# Side-chain changes in an antibody Fv designed against a thiol-disulfide isomerase

The starting design was an antibody Fv set against a mostly helical surface of an FCB group thiol-disulfide isomerase. All structures were computer models, and effects on binding were predicted from them rather than measured.

Target sequence: MVLFFSVSLLGCKSTSDNLSWKENLDEALKTAQLENKTVLVNFTGSDWCIWCKRLNEEVFSKPEFAEYAEKNLVLVKIDFPREKEQTQETKFYNQQLAAQYKIEGYPTIVLLRKDGSQLGVTGYQEGGATSYVQHLQSFK

Starting design: VH: EVKLVESGGGLVKPGGSLKLSCAASGFTVSDYWMSWVRQSPEKRLEWVAEVYPGGGVTYYPDTVTGRFTISRDNAKNILYLEMSSLRSEDTAMYYCTRDRVIVVSERGFAYWGQGTLVTVSA VL: DILLTQSPASLSASVGETVTITCRASENIFKYLAWYQQKQGKSPQLLVYNADSLAEGVPSRFSGSGSDTQFSLKINTLQPEDFGTYYCQHFYGFHSTFGGGTKLEIK

Numbering is sequential along each chain. H: and L: mark the heavy and light chains, and target residues have no prefix.

The light chain met E89, F92 and Q96 through aromatic side chains. CDR-H2 lay over Q96, A99, Q100 and K102. In CDR-H3, H:V103 rested against L25, D26 and L29, H:V104 against Y93, Q96 and L97, and H:E106 formed a salt bridge with K30. This design was the first lead.

## 1. Variant at L:92

Carrying Y to E at position L:92, the Fv was predicted to bind far more weakly than the current lead. This CDR-L3 tyrosine had lain against F92, and the variant could not be placed reliably. Glutamate removed the ring and may have brought a negative charge too near E89.

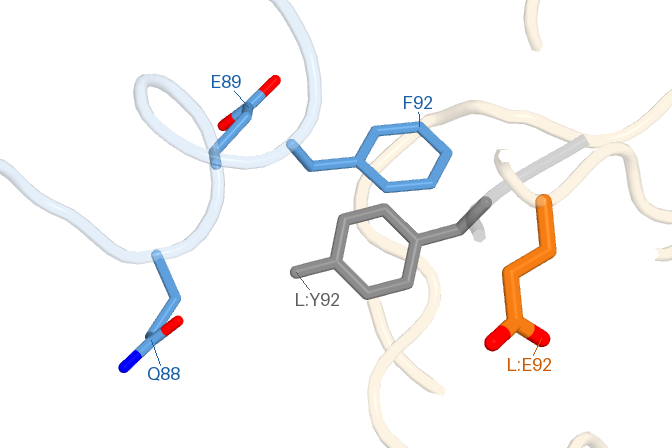
Y to E at L:92 near Q88, E89 and F92, with the old side chain gray, the new one orange and target residues blue. The close-ups each come from a single predicted structure, whose polar contacts are dashed; the text follows the consensus of the predictions, so the two can differ.

## 2. Variant at L:92

For Y to N at position L:92, the predicted result was a decrease in binding. The pose was again uncertain. Asparagine is uncharged, so charge was probably not the only issue here; a short amide offers F92 little nonpolar surface.

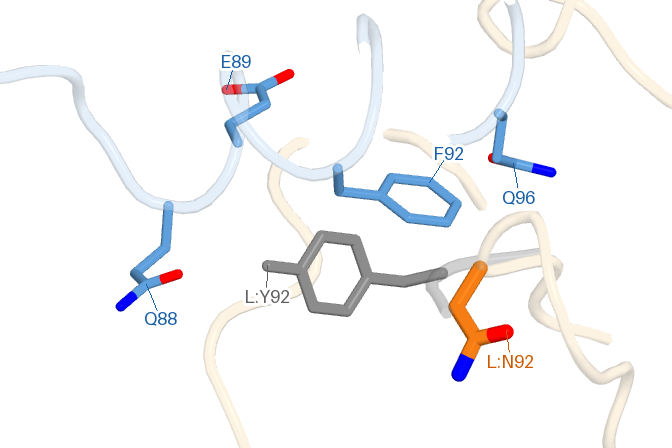
Y to N at L:92, overlaid on the earlier design's pose, with Q88, E89, F92 and Q96.

## 3. Variant at H:52 and H:55

Y to I at position H:52, together with G to D at position H:55, greatly reduced predicted affinity. In CDR-H2, the tyrosine had hydrogen-bonded to Q96 and covered A99 and Q100, while the glycine backbone had bonded to K102. No dependable pose emerged. Isoleucine lacks the hydroxyl and aspartate restricts the backbone, but their effects could not be separated.

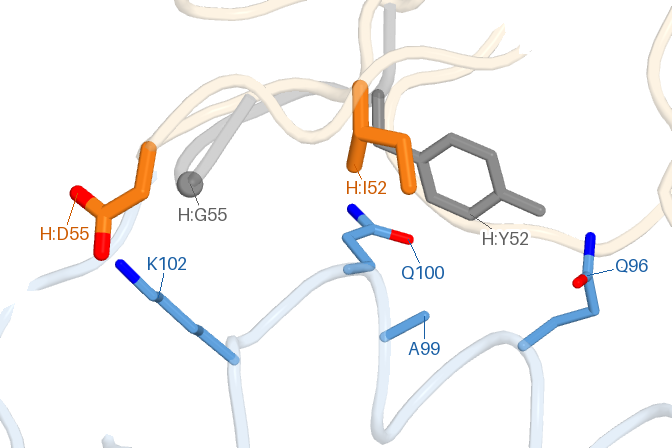
Y to I at H:52 and G to D at H:55, with Q96, A99, Q100 and K102.

## 4. Variant at L:93

The computed effect of G to S at position L:93 was roughly neutral, and the change was not kept. The CDR-L3 glycine had only grazed F92 and Q96, and serine grazed F92 alone. There seemed to be room for a small side chain but little for it to do.

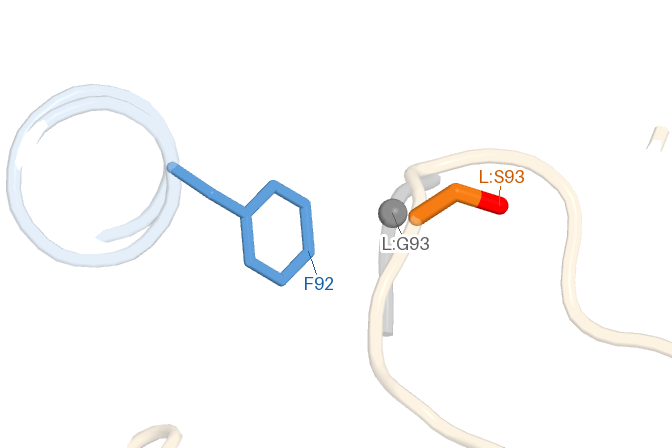
G to S at L:93, beside F92.

## 5. Variant at L:92

Relative to the current lead, Y to H at position L:92 was predicted to strongly disfavor complex formation. No trustworthy pose replaced the tyrosine's contact with F92. Histidine is aromatic but smaller and more polar, suggesting that a ring alone was not enough.

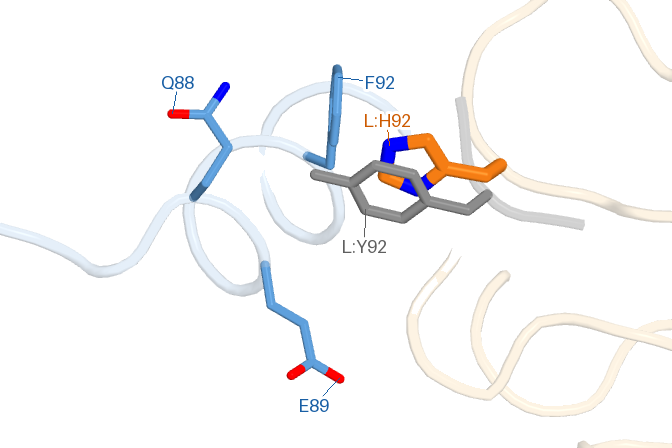
Y to H at L:92, with Q88, E89 and F92.

## 6. Variant at H:53

With P to K at position H:53, the Fv was expected to be a weaker binder than the current lead. Proline had sat against Q100, whereas the lysine variant's placement was unresolved. Losing the rigid ring may have loosened CDR-H2.

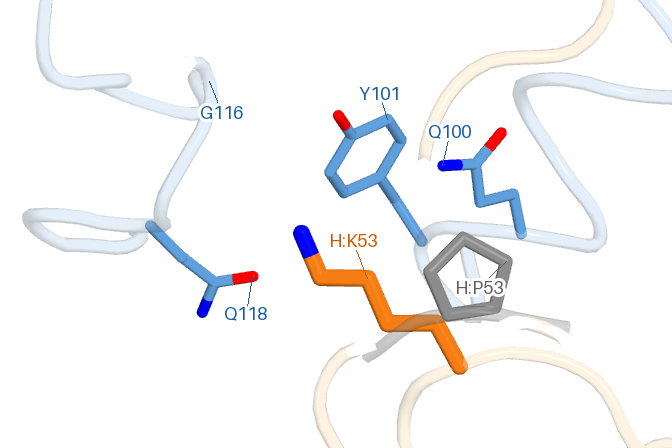
P to K at H:53, with Q100, Y101, G116 and Q118.

## 7. Variant at L:91 and L:92

For F to L at position L:91 with Y to L at position L:92, modelled binding decreased. L:F91 had only brushed F92 and Q96, while L:Y92 had lain against F92. The new pose was unreliable. Aliphatic side chains apparently could not stand in for this pair of rings, though neither change was tested alone.

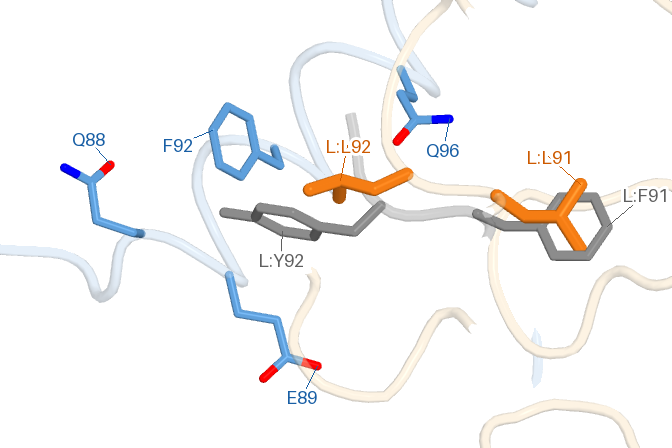
F to L at L:91 and Y to L at L:92, with Q88, E89, F92 and Q96.

## 8. Variant at H:106 and L:92

E to P at position H:106, combined with Y to W at position L:92, enhanced predicted affinity, and this variant became the current lead. Proline gave up the K30 salt bridge and made no lasting target contact. Tryptophan kept F92 and also reached Q88 and E89. Its broader ring plausibly covered more of the helix, but proline might also have helped by stiffening CDR-H3.

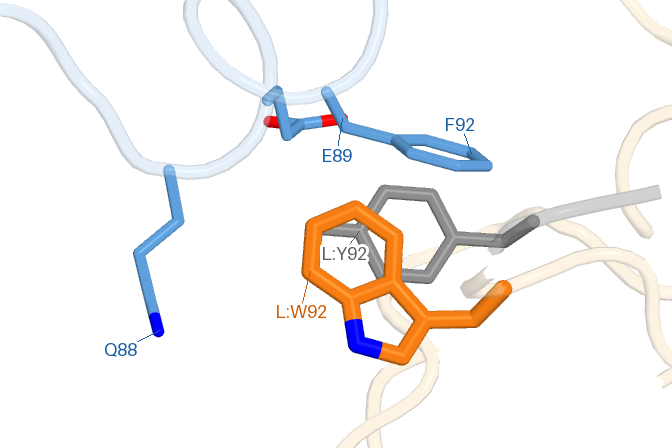
Y to W at L:92, with Q88, E89 and F92.

## 9. Variant at H:103 and L:94

The computed effect of V to I at position H:103 with F to L at position L:94 was unfavorable. Isoleucine retained valine's contacts with L25, D26 and L29. Leucine lost the phenylalanine's hold on F92, Q95 and Q96, and L:Y32 no longer rested on E89. The contacts pointed toward the lost ring, without isolating it as the cause.

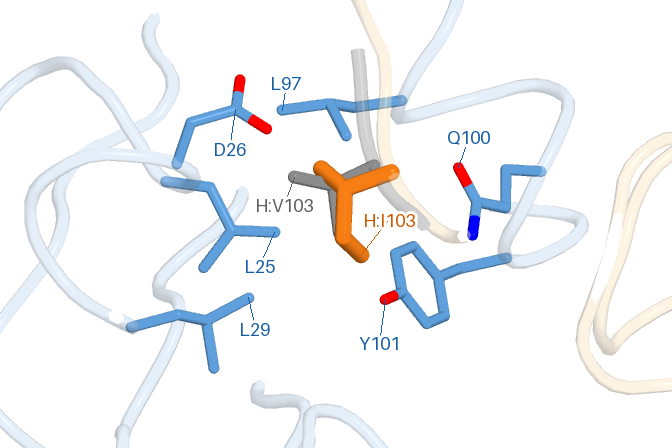
V to I at H:103, with L25, D26, L29, L97, Q100 and Y101.

## 10. Variant at H:104

Relative to the current lead, V to K at position H:104 was predicted to disfavor the complex. Lysine kept Y93 and Q96, reached F92, and hydrogen-bonded to Q96 and, through its backbone, to Q100. However, it left L97, and contacts between H:Y52 and Q96, H:V57 and A99, and H:V103 and D26 disappeared. A long, charged side chain probably suited this partly nonpolar site poorly and displaced its neighbors.

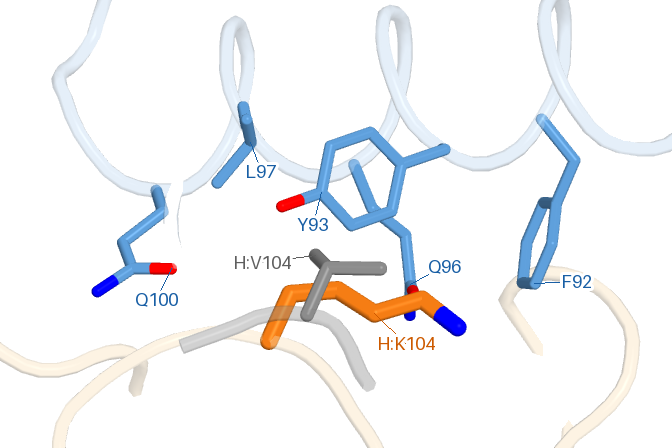
V to K at H:104, with F92, Y93, Q96, L97 and Q100.

## 11. Variant at H:54

Carrying G to N at position H:54, the Fv was predicted to bind more strongly, and it became the current lead. Glycine had scarcely reached Q100. Asparagine hydrogen-bonded to it and lay against both Q100 and Y101. It likely filled unused space, and it tolerates many of the turn conformations open to glycine.

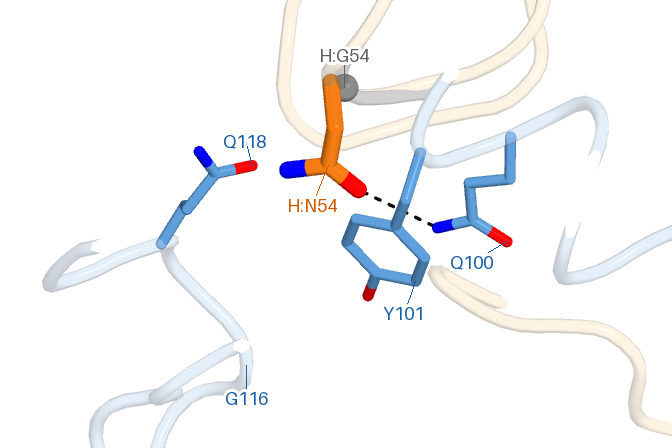
G to N at H:54, with Q100, Y101, G116 and Q118.

## 12. Variant at H:105

For S to L at position H:105, predicted binding fell. This CDR-H3 serine had hydrogen-bonded to D26 in the starting design but only skimmed it in the current lead. Leucine contacted Y93 instead. That added contact did not explain the decline, although a small polar residue may better suit the nearby carboxylate.

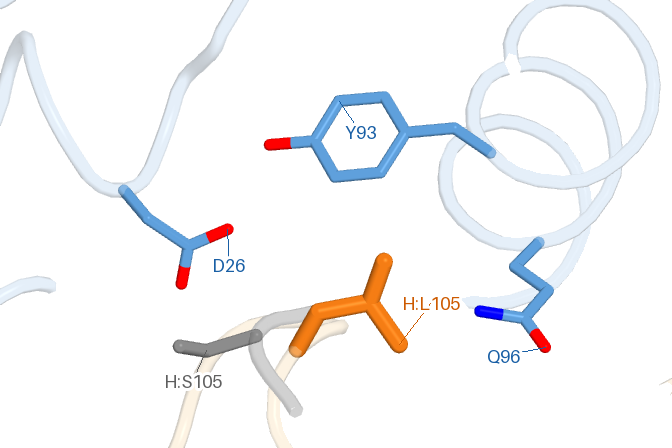
S to L at H:105, with D26, Y93 and Q96.

## 13. Variant at H:56 and L:92

G to Y at position H:56, with W to Y at position L:92, reduced predicted affinity. H:Y56 lay against K102, where glycine had merely grazed Q100. H:N54 exchanged its Q100 hydrogen bond for bonds to the A99 and Q100 backbone and left Y101, while H:Y52 left Q96. L:Y92 touched F92 but not Q88 or E89. Either the rearranged CDR-H2 or the smaller ring could have been responsible.

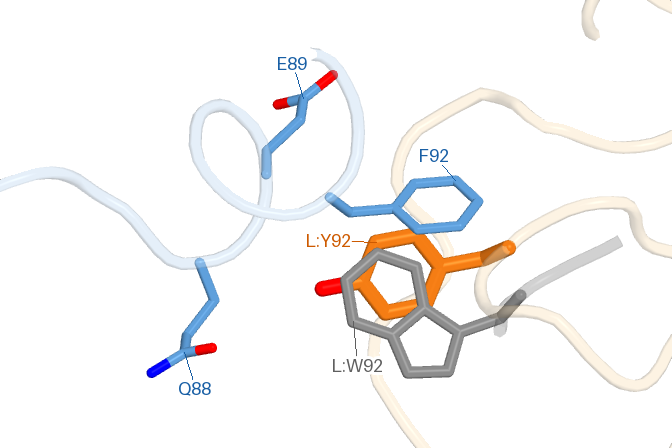
W to Y at L:92, with Q88, E89 and F92.

## 14. Variant at H:57

The modelled effect of V to G at position H:57 was unfavorable for binding. Valine had rested on A99, which glycine hardly reached. H:N54 also lost its Q100 hydrogen bond and Y101 contact, and H:G55 its backbone bond with Q100. The branched side chain may therefore have braced CDR-H2.

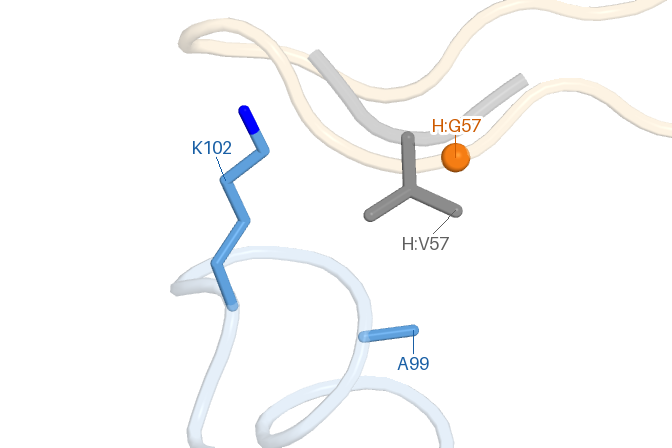
V to G at H:57, with A99 and K102.

## 15. Variant at H:57

Relative to the current lead, V to T at position H:57 was predicted to favor complex formation, and it was kept. Threonine preserved the A99 contact and added a hydrogen bond to that residue's backbone, while H:S105 regained its bond to D26. Threonine probably supplied the same branched support as valine, with a usefully placed hydroxyl.

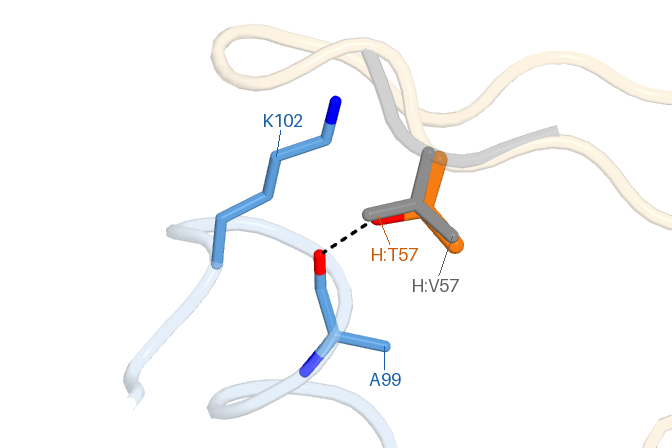
V to T at H:57, with A99 and K102.

## Final design and target preferences

Variant 15 was the best overall, carrying N at H:54, T at H:57, P at H:106 and W at L:92. It was predicted to bind far better than the starting design, with moderate confidence in the modelled interface.

Final design: VH: EVKLVESGGGLVKPGGSLKLSCAASGFTVSDYWMSWVRQSPEKRLEWVAEVYPNGGTTYYPDTVTGRFTISRDNAKNILYLEMSSLRSEDTAMYYCTRDRVIVVSPRGFAYWGQGTLVTVSA VL: DILLTQSPASLSASVGETVTITCRASENIFKYLAWYQQKQGKSPQLLVYNADSLAEGVPSRFSGSGSDTQFSLKINTLQPEDFGTYYCQHFWGFHSTFGGGTKLEIK

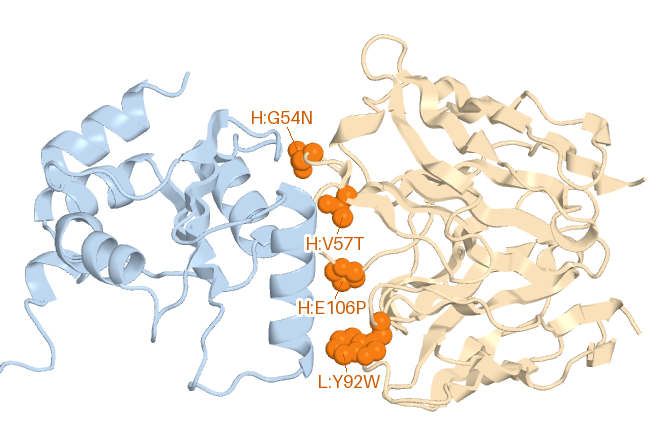
The final complex, with the target pale blue, the binder pale orange and side chains differing from the start as orange spheres.

Along Q88 to Q96, the predictions favored large aromatic side chains: W at L:92 and F at L:94, although both were judged alongside other changes, with L:F30 and L:Y32 covering E89. Around A99 to K102, they favored keeping H:Y52, H:P53 and H:G55 and adding compact hydrogen-bonding residues, N at H:54 and T at H:57. In CDR-H3, they favored compact hydrophobic residues at H:103 and H:104, facing L25, L29, Y93 and L97, and serine at H:105 beside D26. The K30 salt bridge appeared dispensable, at least alongside L:W92.

The predictions argued against smaller or charged residues at L:92, lysine at H:53 or H:104, leucine at H:105 and glycine at H:57. New contacts were not enough when they came at the expense of neighboring ones.